# Fitting a minibinder to ribosomal protein uL24

The binder covers a surface of uL24, a large ribosomal subunit protein from Deinococcus geothermalis, where hydrophobic strand residues lie between a short, charged helix and a lysine-bearing loop.

Target sequence: MPRPSAGSHHNDKLHVKKGDTVIVLRGKHKGQTGKVLLALPRDAKVVVEGVNLVTKHVKPSAANPQGGIEQREAALHASKVALVDPETGKPTRVRKAIVDGKKVRVAVKSGKVID

Starting 72-residue binder: SDYQSPEERVDIMIYLYEMYSDEEFLRMGKSYIQPLSPEEFEEAKRILEERFRNDPETYRRMLELMEELFNQ

Structure prediction before any mutation:
Amino acid sequence: MPRPSAGSHHNDKLHVKKGDTVIVLRGKHKGQTGKVLLALPRDAKVVVEGVNLVTKHVKPSAANPQGGIEQREAALHASKVALVDPETGKPTRVRKAIVDGKKVRVAVKSGKVID
Amino acid sequence: SDYQSPEERVDIMIYLYEMYSDEEFLRMGKSYIQPLSPEEFEEAKRILEERFRNDPETYRRMLELMEELFNQ
Repeated sequence: MPRPSAGSHHNDKLHVKKGDTVIVLRGKHKGQTGKVLLALPRDAKVVVEGVNLVTKHVKPSAANPQGGIEQREAALHASKVALVDPETGKPTRVRKAIVDGKKVRVAVKSGKVID
Repeated sequence: SDYQSPEERVDIMIYLYEMYSDEEFLRMGKSYIQPLSPEEFEEAKRILEERFRNDPETYRRMLELMEELFNQ
């Protein structure tokens, strides 16, 4: 079979999307959970609420003329996170299914609809 | 699908604007964001205008960056 990973990785959907609750499986932030605030599929990254906080200098604006120092979530590789099953609270993989004529994601172990 | 809606692309641009300098915004935007068609550009412009109705200076700065990112 041809290798599909060259080039296609940048255009593929991530296993998670904005709004999903995820848990970090490995690395510096292992065990942390949060909601996906932003998906960056072309670089295989996600931004997760409360995870991987970095300090940044906020640009001055009309509302905050001096700017300041704030914390914001930096992106992390999507391979480091898994969906959390909203029914069980445990990490899960998903499979595609059709429910009421719509494609949805279903937790593989519990059988519960994630979408 | 791999399609990014104009709203999703605006979300990414707002994130990059908040996190990075203008130069980094332009460099990273080319990597993170699907190019906007003319119709998608006008929709993204309307979305930006709505989100920054109370901060027109930020709207102008982001519009300039978006124009540079996709219209060069």

Every structure here, and every gain, loss or tie in binding, is computed rather than measured. Each variant is built on the running best, initially the starting binder, and only improvements are carried forward. Residues belong to the binder unless marked as the target's.

## Helices 1 and 2 and the N-terminal loop

Consider Q4Y with Y15M. Does the pair raise, lower or preserve predicted binding?

Result: It lowers it sharply. Beforehand, loop residue Q4 only grazes target P41, while Y15 in helix 1 rests on target L38 and V47 and hydrogen-bonds to the backbone of target E73 and A75. The variant cannot be placed reliably. Losing the tyrosine's ring and hydroxyl is the likelier cause, though neither change is tested alone.

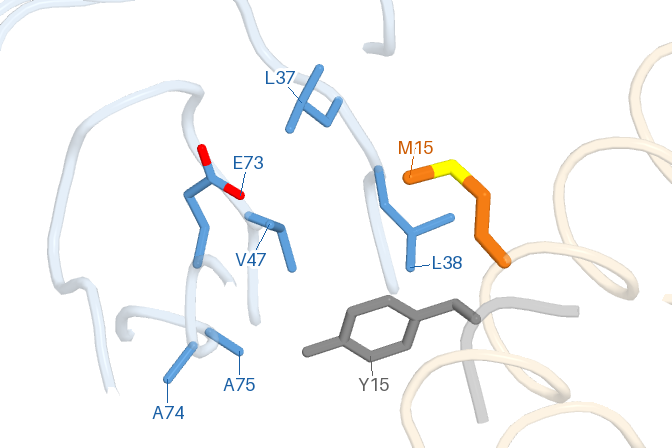
Y15M, with the old side chain gray, the new one orange, and target residues including L38, V47, E73 and A75 blue. Only one of the repeated predictions is pictured each time, with dashes for its possible hydrogen bonds; the description keeps to bonds found in a majority of the models.

How does the variant with D2L and Y32F fare against the running best?

Result: It is predicted to fare about equally. Loop position 2 loses contact with target N11, and F32 in helix 2 keeps target L40 but leaves target D43. Those lost contacts appear dispensable.

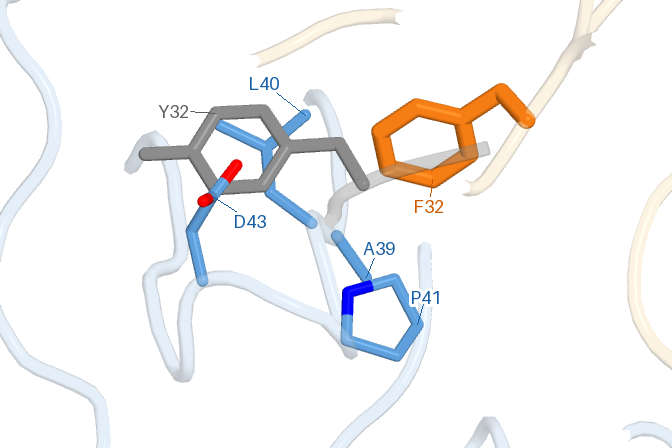
Y32F near target L40 and D43, with the old binder overlaid on the new pose.

Is D22E something I'd regret ordering, binding-wise?

Result: Probably; predicted binding gets worse. D22 in helix 2 forms a salt bridge with target K59, whereas the variant has no dependable pose. Glutamate keeps the charge, so its extra length may be the problem.

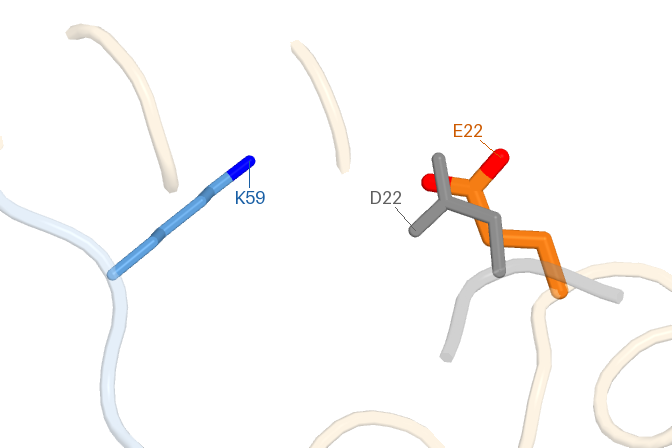
D22E beside target K59.

## The contact helices and their supporting scaffold

Does E64R raise, lower or preserve predicted binding?

Result: It preserves it. Neither side chain holds a target contact from this helix 4 position, which may explain why charge reversal is tolerated, although S31 loses its hydrogen bond to target D43.

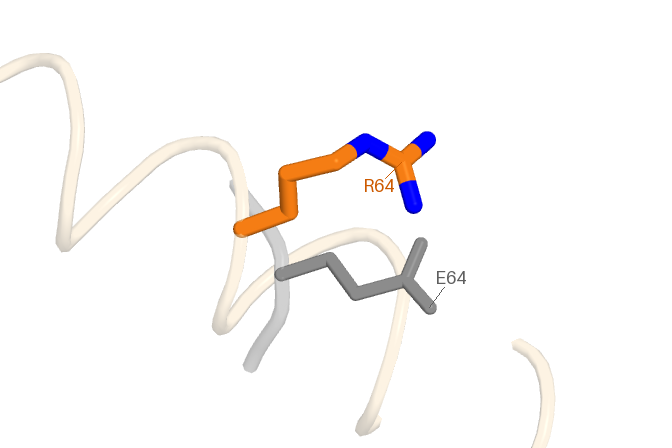
E64R, with no target residue near enough to draw.

How does M19N with I33T compare with the running best?

Result: It fares worse in the model. M19 in helix 1 lies against target K56, R72 and A74, and the backbone of I33 in helix 2 hydrogen-bonds to target R42. The variant's placement is uncertain. Both changes remove hydrophobic surface, and either could be responsible.

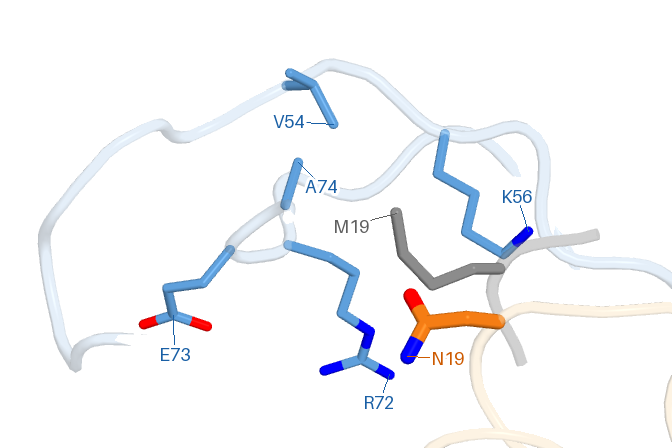
M19N near target K56, R72 and A74.

Would I regret ordering F41Y?

Result: Probably; computed binding weakens. F41 in helix 3 has no lasting target contact, yet adding a hydroxyl leaves the complex without a trustworthy pose. Contacts do not explain this; the binder's own packing may be disturbed.

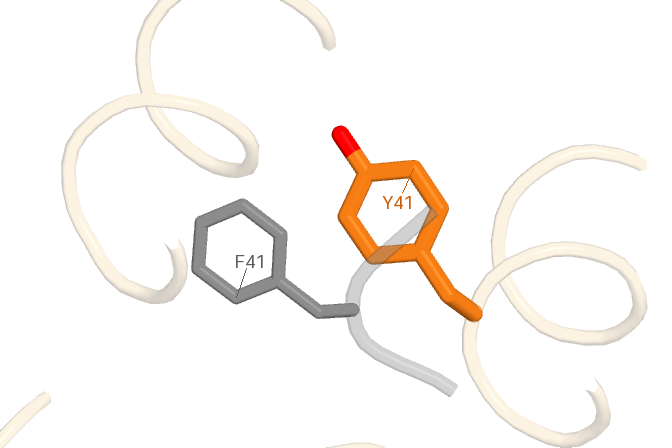
F41Y, with no target residue within drawing range.

## The N-terminus and the edge along helix 2

Consider S1D. Does predicted binding rise, fall or hold?

Result: It holds. At the tip of the N-terminal loop, serine brushes target K13, while aspartate forms a salt bridge with target K103. An ion pair on a presumably mobile terminus may be worth little.

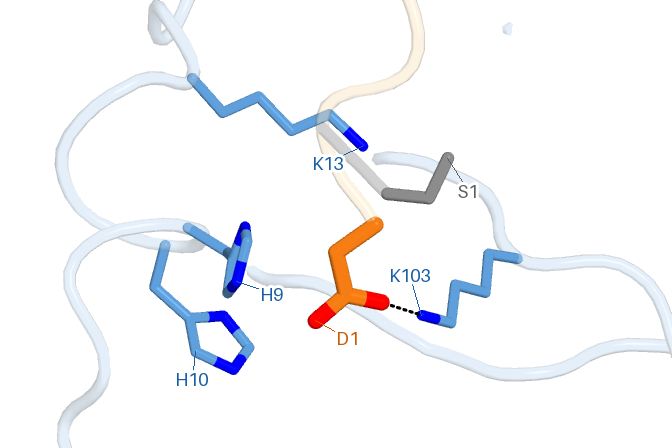
S1D with target H9, H10, K13 and K103.

How does Q34E fare against the running best?

Result: It is predicted to fare better, and becomes the running best. This helix 2 position only skims target R42 before and after, and M19 loses contact with target A74. With no new contact to explain the gain, longer-range attraction between glutamate and the basic target is plausible.

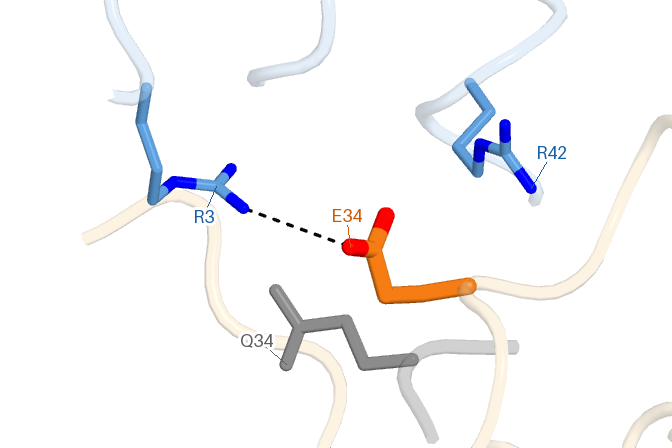
Q34E near target R3 and R42.

Is D22N with E34D an order I'd regret?

Result: Probably; modelled binding gets worse. In helix 2, the salt bridge from position 22 to target K59 becomes a hydrogen bond, while the shorter D34 still only skims target R42. M19 and Y32 gain contacts, and I12 and S31 lose some. The missing charge at 22 is a reasonable suspect, but its effect is not isolated.

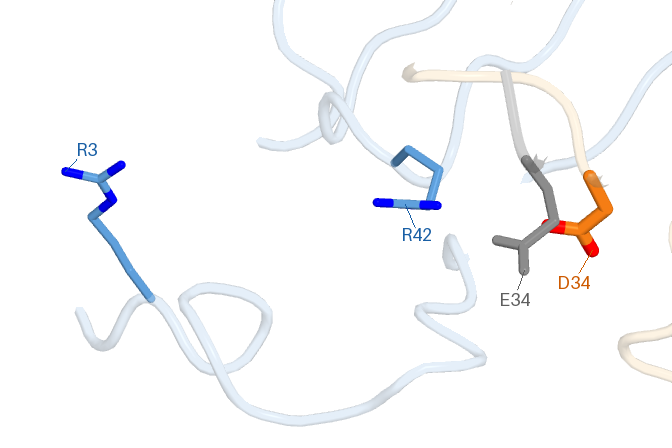
E34D near target R3 and R42.

Consider S31N. Does it raise, lower or preserve predicted binding?

Result: It lowers it. This helix 2 residue trades a hydrogen bond with target D43 for one from its backbone to target R42, and Y32 now bonds to target D43. The larger amide may fit this edge less comfortably.

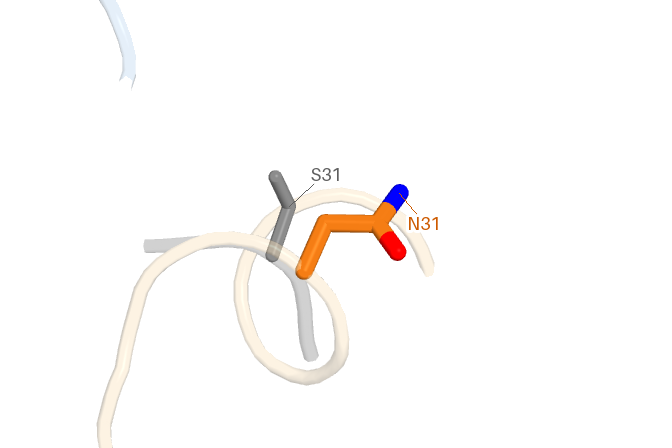
S31N, with the old binder overlaid on the new pose and no target residue close enough to draw.

## Around the target's loop and short helix

How does F52G compare with the running best?

Result: It fares better in the prediction and is carried forward. F52 in helix 3 has no persistent target contact, and glycine just brushes target A62. Elsewhere, D2 gains packing and a salt bridge with target K13, and Q4 settles on target P41, while S31, Y32 and I33 lose contacts with target R42 or D43. The benefit seems indirect, perhaps through a resettling of the binder.

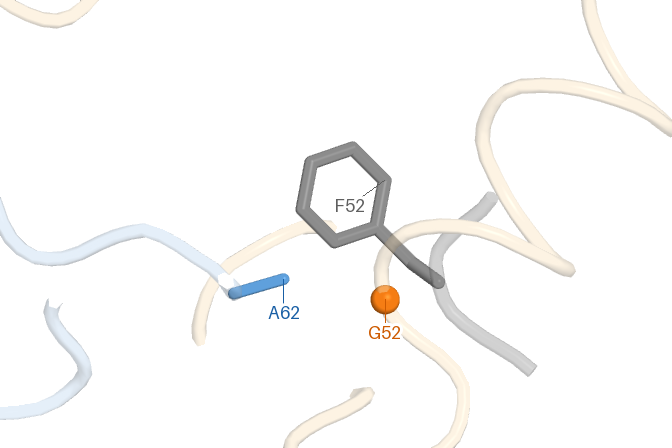
F52G near target A62.

Would I regret ordering Q4M with S21P?

Result: No, predicted binding improves, and both changes join the running best. M4 lies against target P41 as glutamine does, but offers a more hydrophobic surface. Position 21, between helices 1 and 2, goes from no stable contact to grazing target K59, and proline may stiffen this loop. Either change could supply the gain.

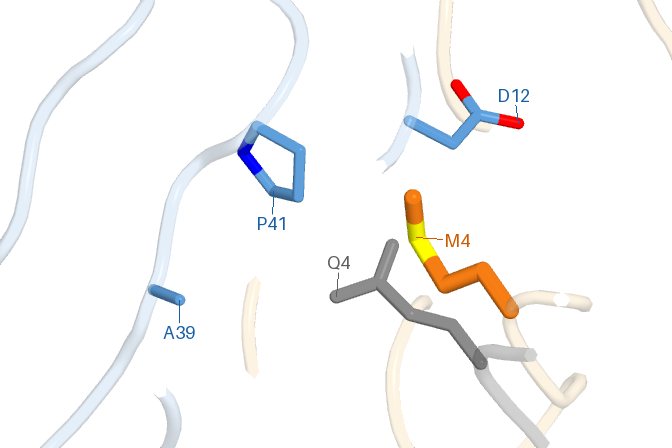
Q4M with target D12, A39 and P41.

Does Y17D raise, lower or preserve computed binding?

Result: It preserves it. This helix 1 position stops packing against target K59, while E18 gains packing with target R72. The ring appears unnecessary here.

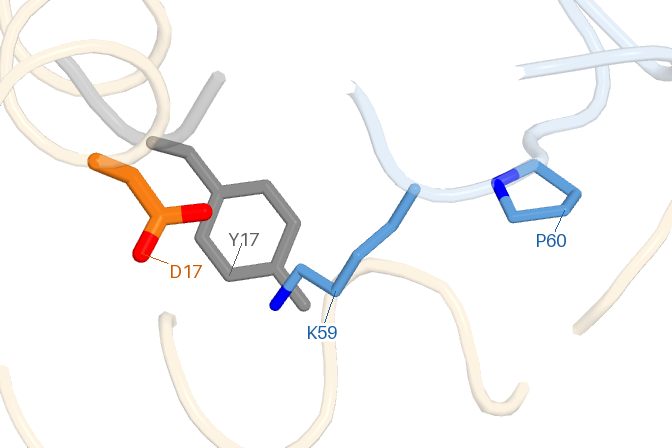
Y17D beside target K59 and P60.

How does G52L fare against the running best?

Result: About equally, by prediction. In this background, neither residue keeps a target contact from helix 3. The pose shifts, and E18 gains packing with target R72. Since leucine serves as well, the earlier gain probably reflects removing phenylalanine more than any special property of glycine.

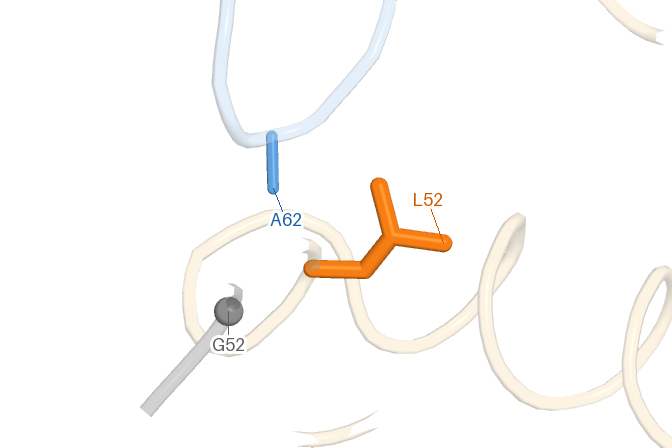
G52L near target A62.

## The target's strands and their border

Is Y32N something I'd regret ordering?

Result: Not really; expected binding is about the same. From helix 2, asparagine reproduces tyrosine's packing against target L40 and R42 and its hydrogen bonds to target D43 and the backbone of target R42. The pose shifts: L16 meets target L40, R27 pairs with target D43, and R9 escapes the like charge of target R42, but M4 and I12 lose some packing. These effects may cancel.

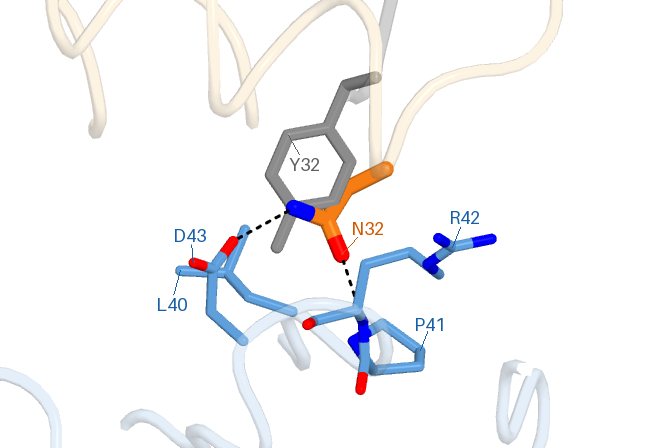
Y32N with target L40, P41, R42 and D43.

Consider M19F. Does predicted binding rise, fall or hold?

Result: It falls. The helix 1 residue adds target V54 and A74 to its contacts with target K56 and R72. However, the pose shifts, its backbone hydrogen bond to target K56 disappears, and Y15 loses its bond to the backbone of target E73. A rigid ring may displace interactions that flexible methionine accommodates.

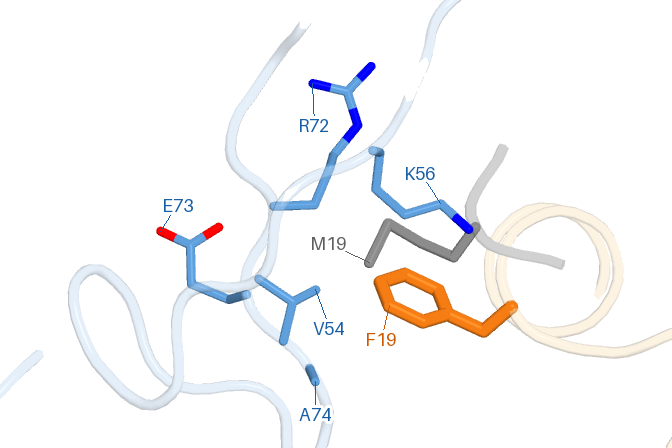
M19F among target V54, K56, R72 and A74.

How does Y15R with M19Y compare with the running best?

Result: It is predicted to fare far worse. Both changes are in helix 1, where Y15 covers target L38, L40 and V47 and bonds to the target backbone, and M19 lies against target K56 and R72. No reliable pose emerges. Arginine would bring charge to a hydrophobic patch, and tyrosine may crowd position 19, but their effects cannot be separated.

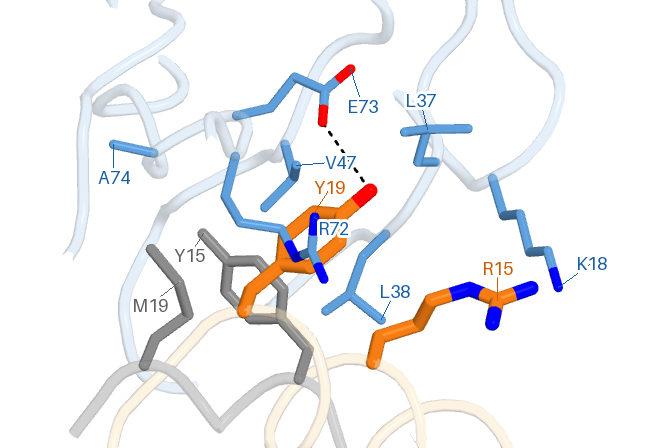
Y15R and M19Y near target L38, V47, R72 and E73.

Would I regret ordering I12V?

Result: Not really; predicted binding is essentially unchanged. Valine in helix 1 still reaches target L38 and L40, and Y32 gains a hydrogen bond to the backbone of target L40. A slightly smaller branched side chain seems sufficient.

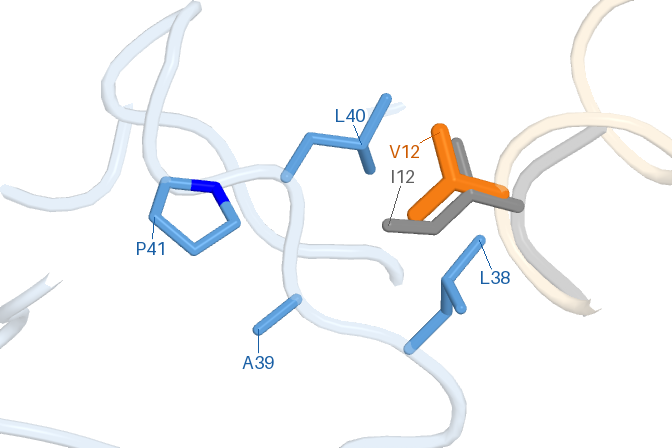
I12V against target L38 and L40.

## The whole interface

The overall best design carries Q4M, S21P, Q34E and F52G. It has a confidently modelled interface and is predicted to bind far better than the start.

Final sequence: SDYMSPEERVDIMIYLYEMYPDEEFLRMGKSYIEPLSPEEFEEAKRILEERGRNDPETYRRMLELMEELFNQ

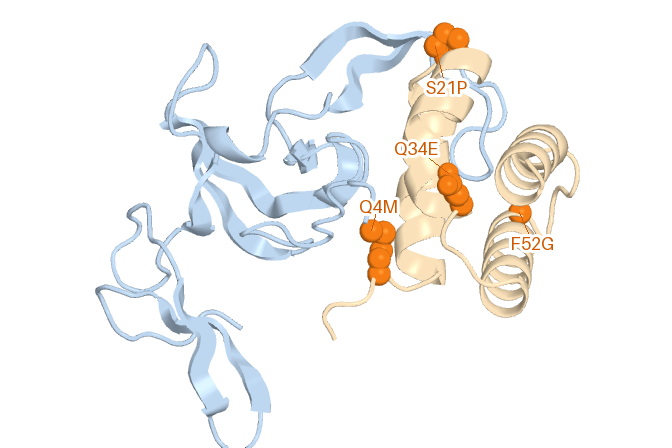
The final complex, with the target pale blue, the binder pale orange and side chains that differ from the start as orange spheres.

The predictions favor a helix 1 that covers the target's strands: isoleucine or valine at 12, tyrosine at 15 for both packing and hydrogen bonds to the target backbone, and flexible methionine at 19. Around this center they favor acidic residues, with D11, E18 and D22 pairing with target K18, R72 and K59, respectively, and E34 near target R42. They also favor M4 and P21 as a pair, and glycine or leucine over phenylalanine at 52. Positions 1, 2, 17, 32 and 64 tolerate the changes tried.

The changes to avoid, by the same predictions, are phenylalanine at 19, glutamate at 22, asparagine at 31 and tyrosine at 41. Replacing Y15 looks riskiest, although that evidence comes only from paired changes.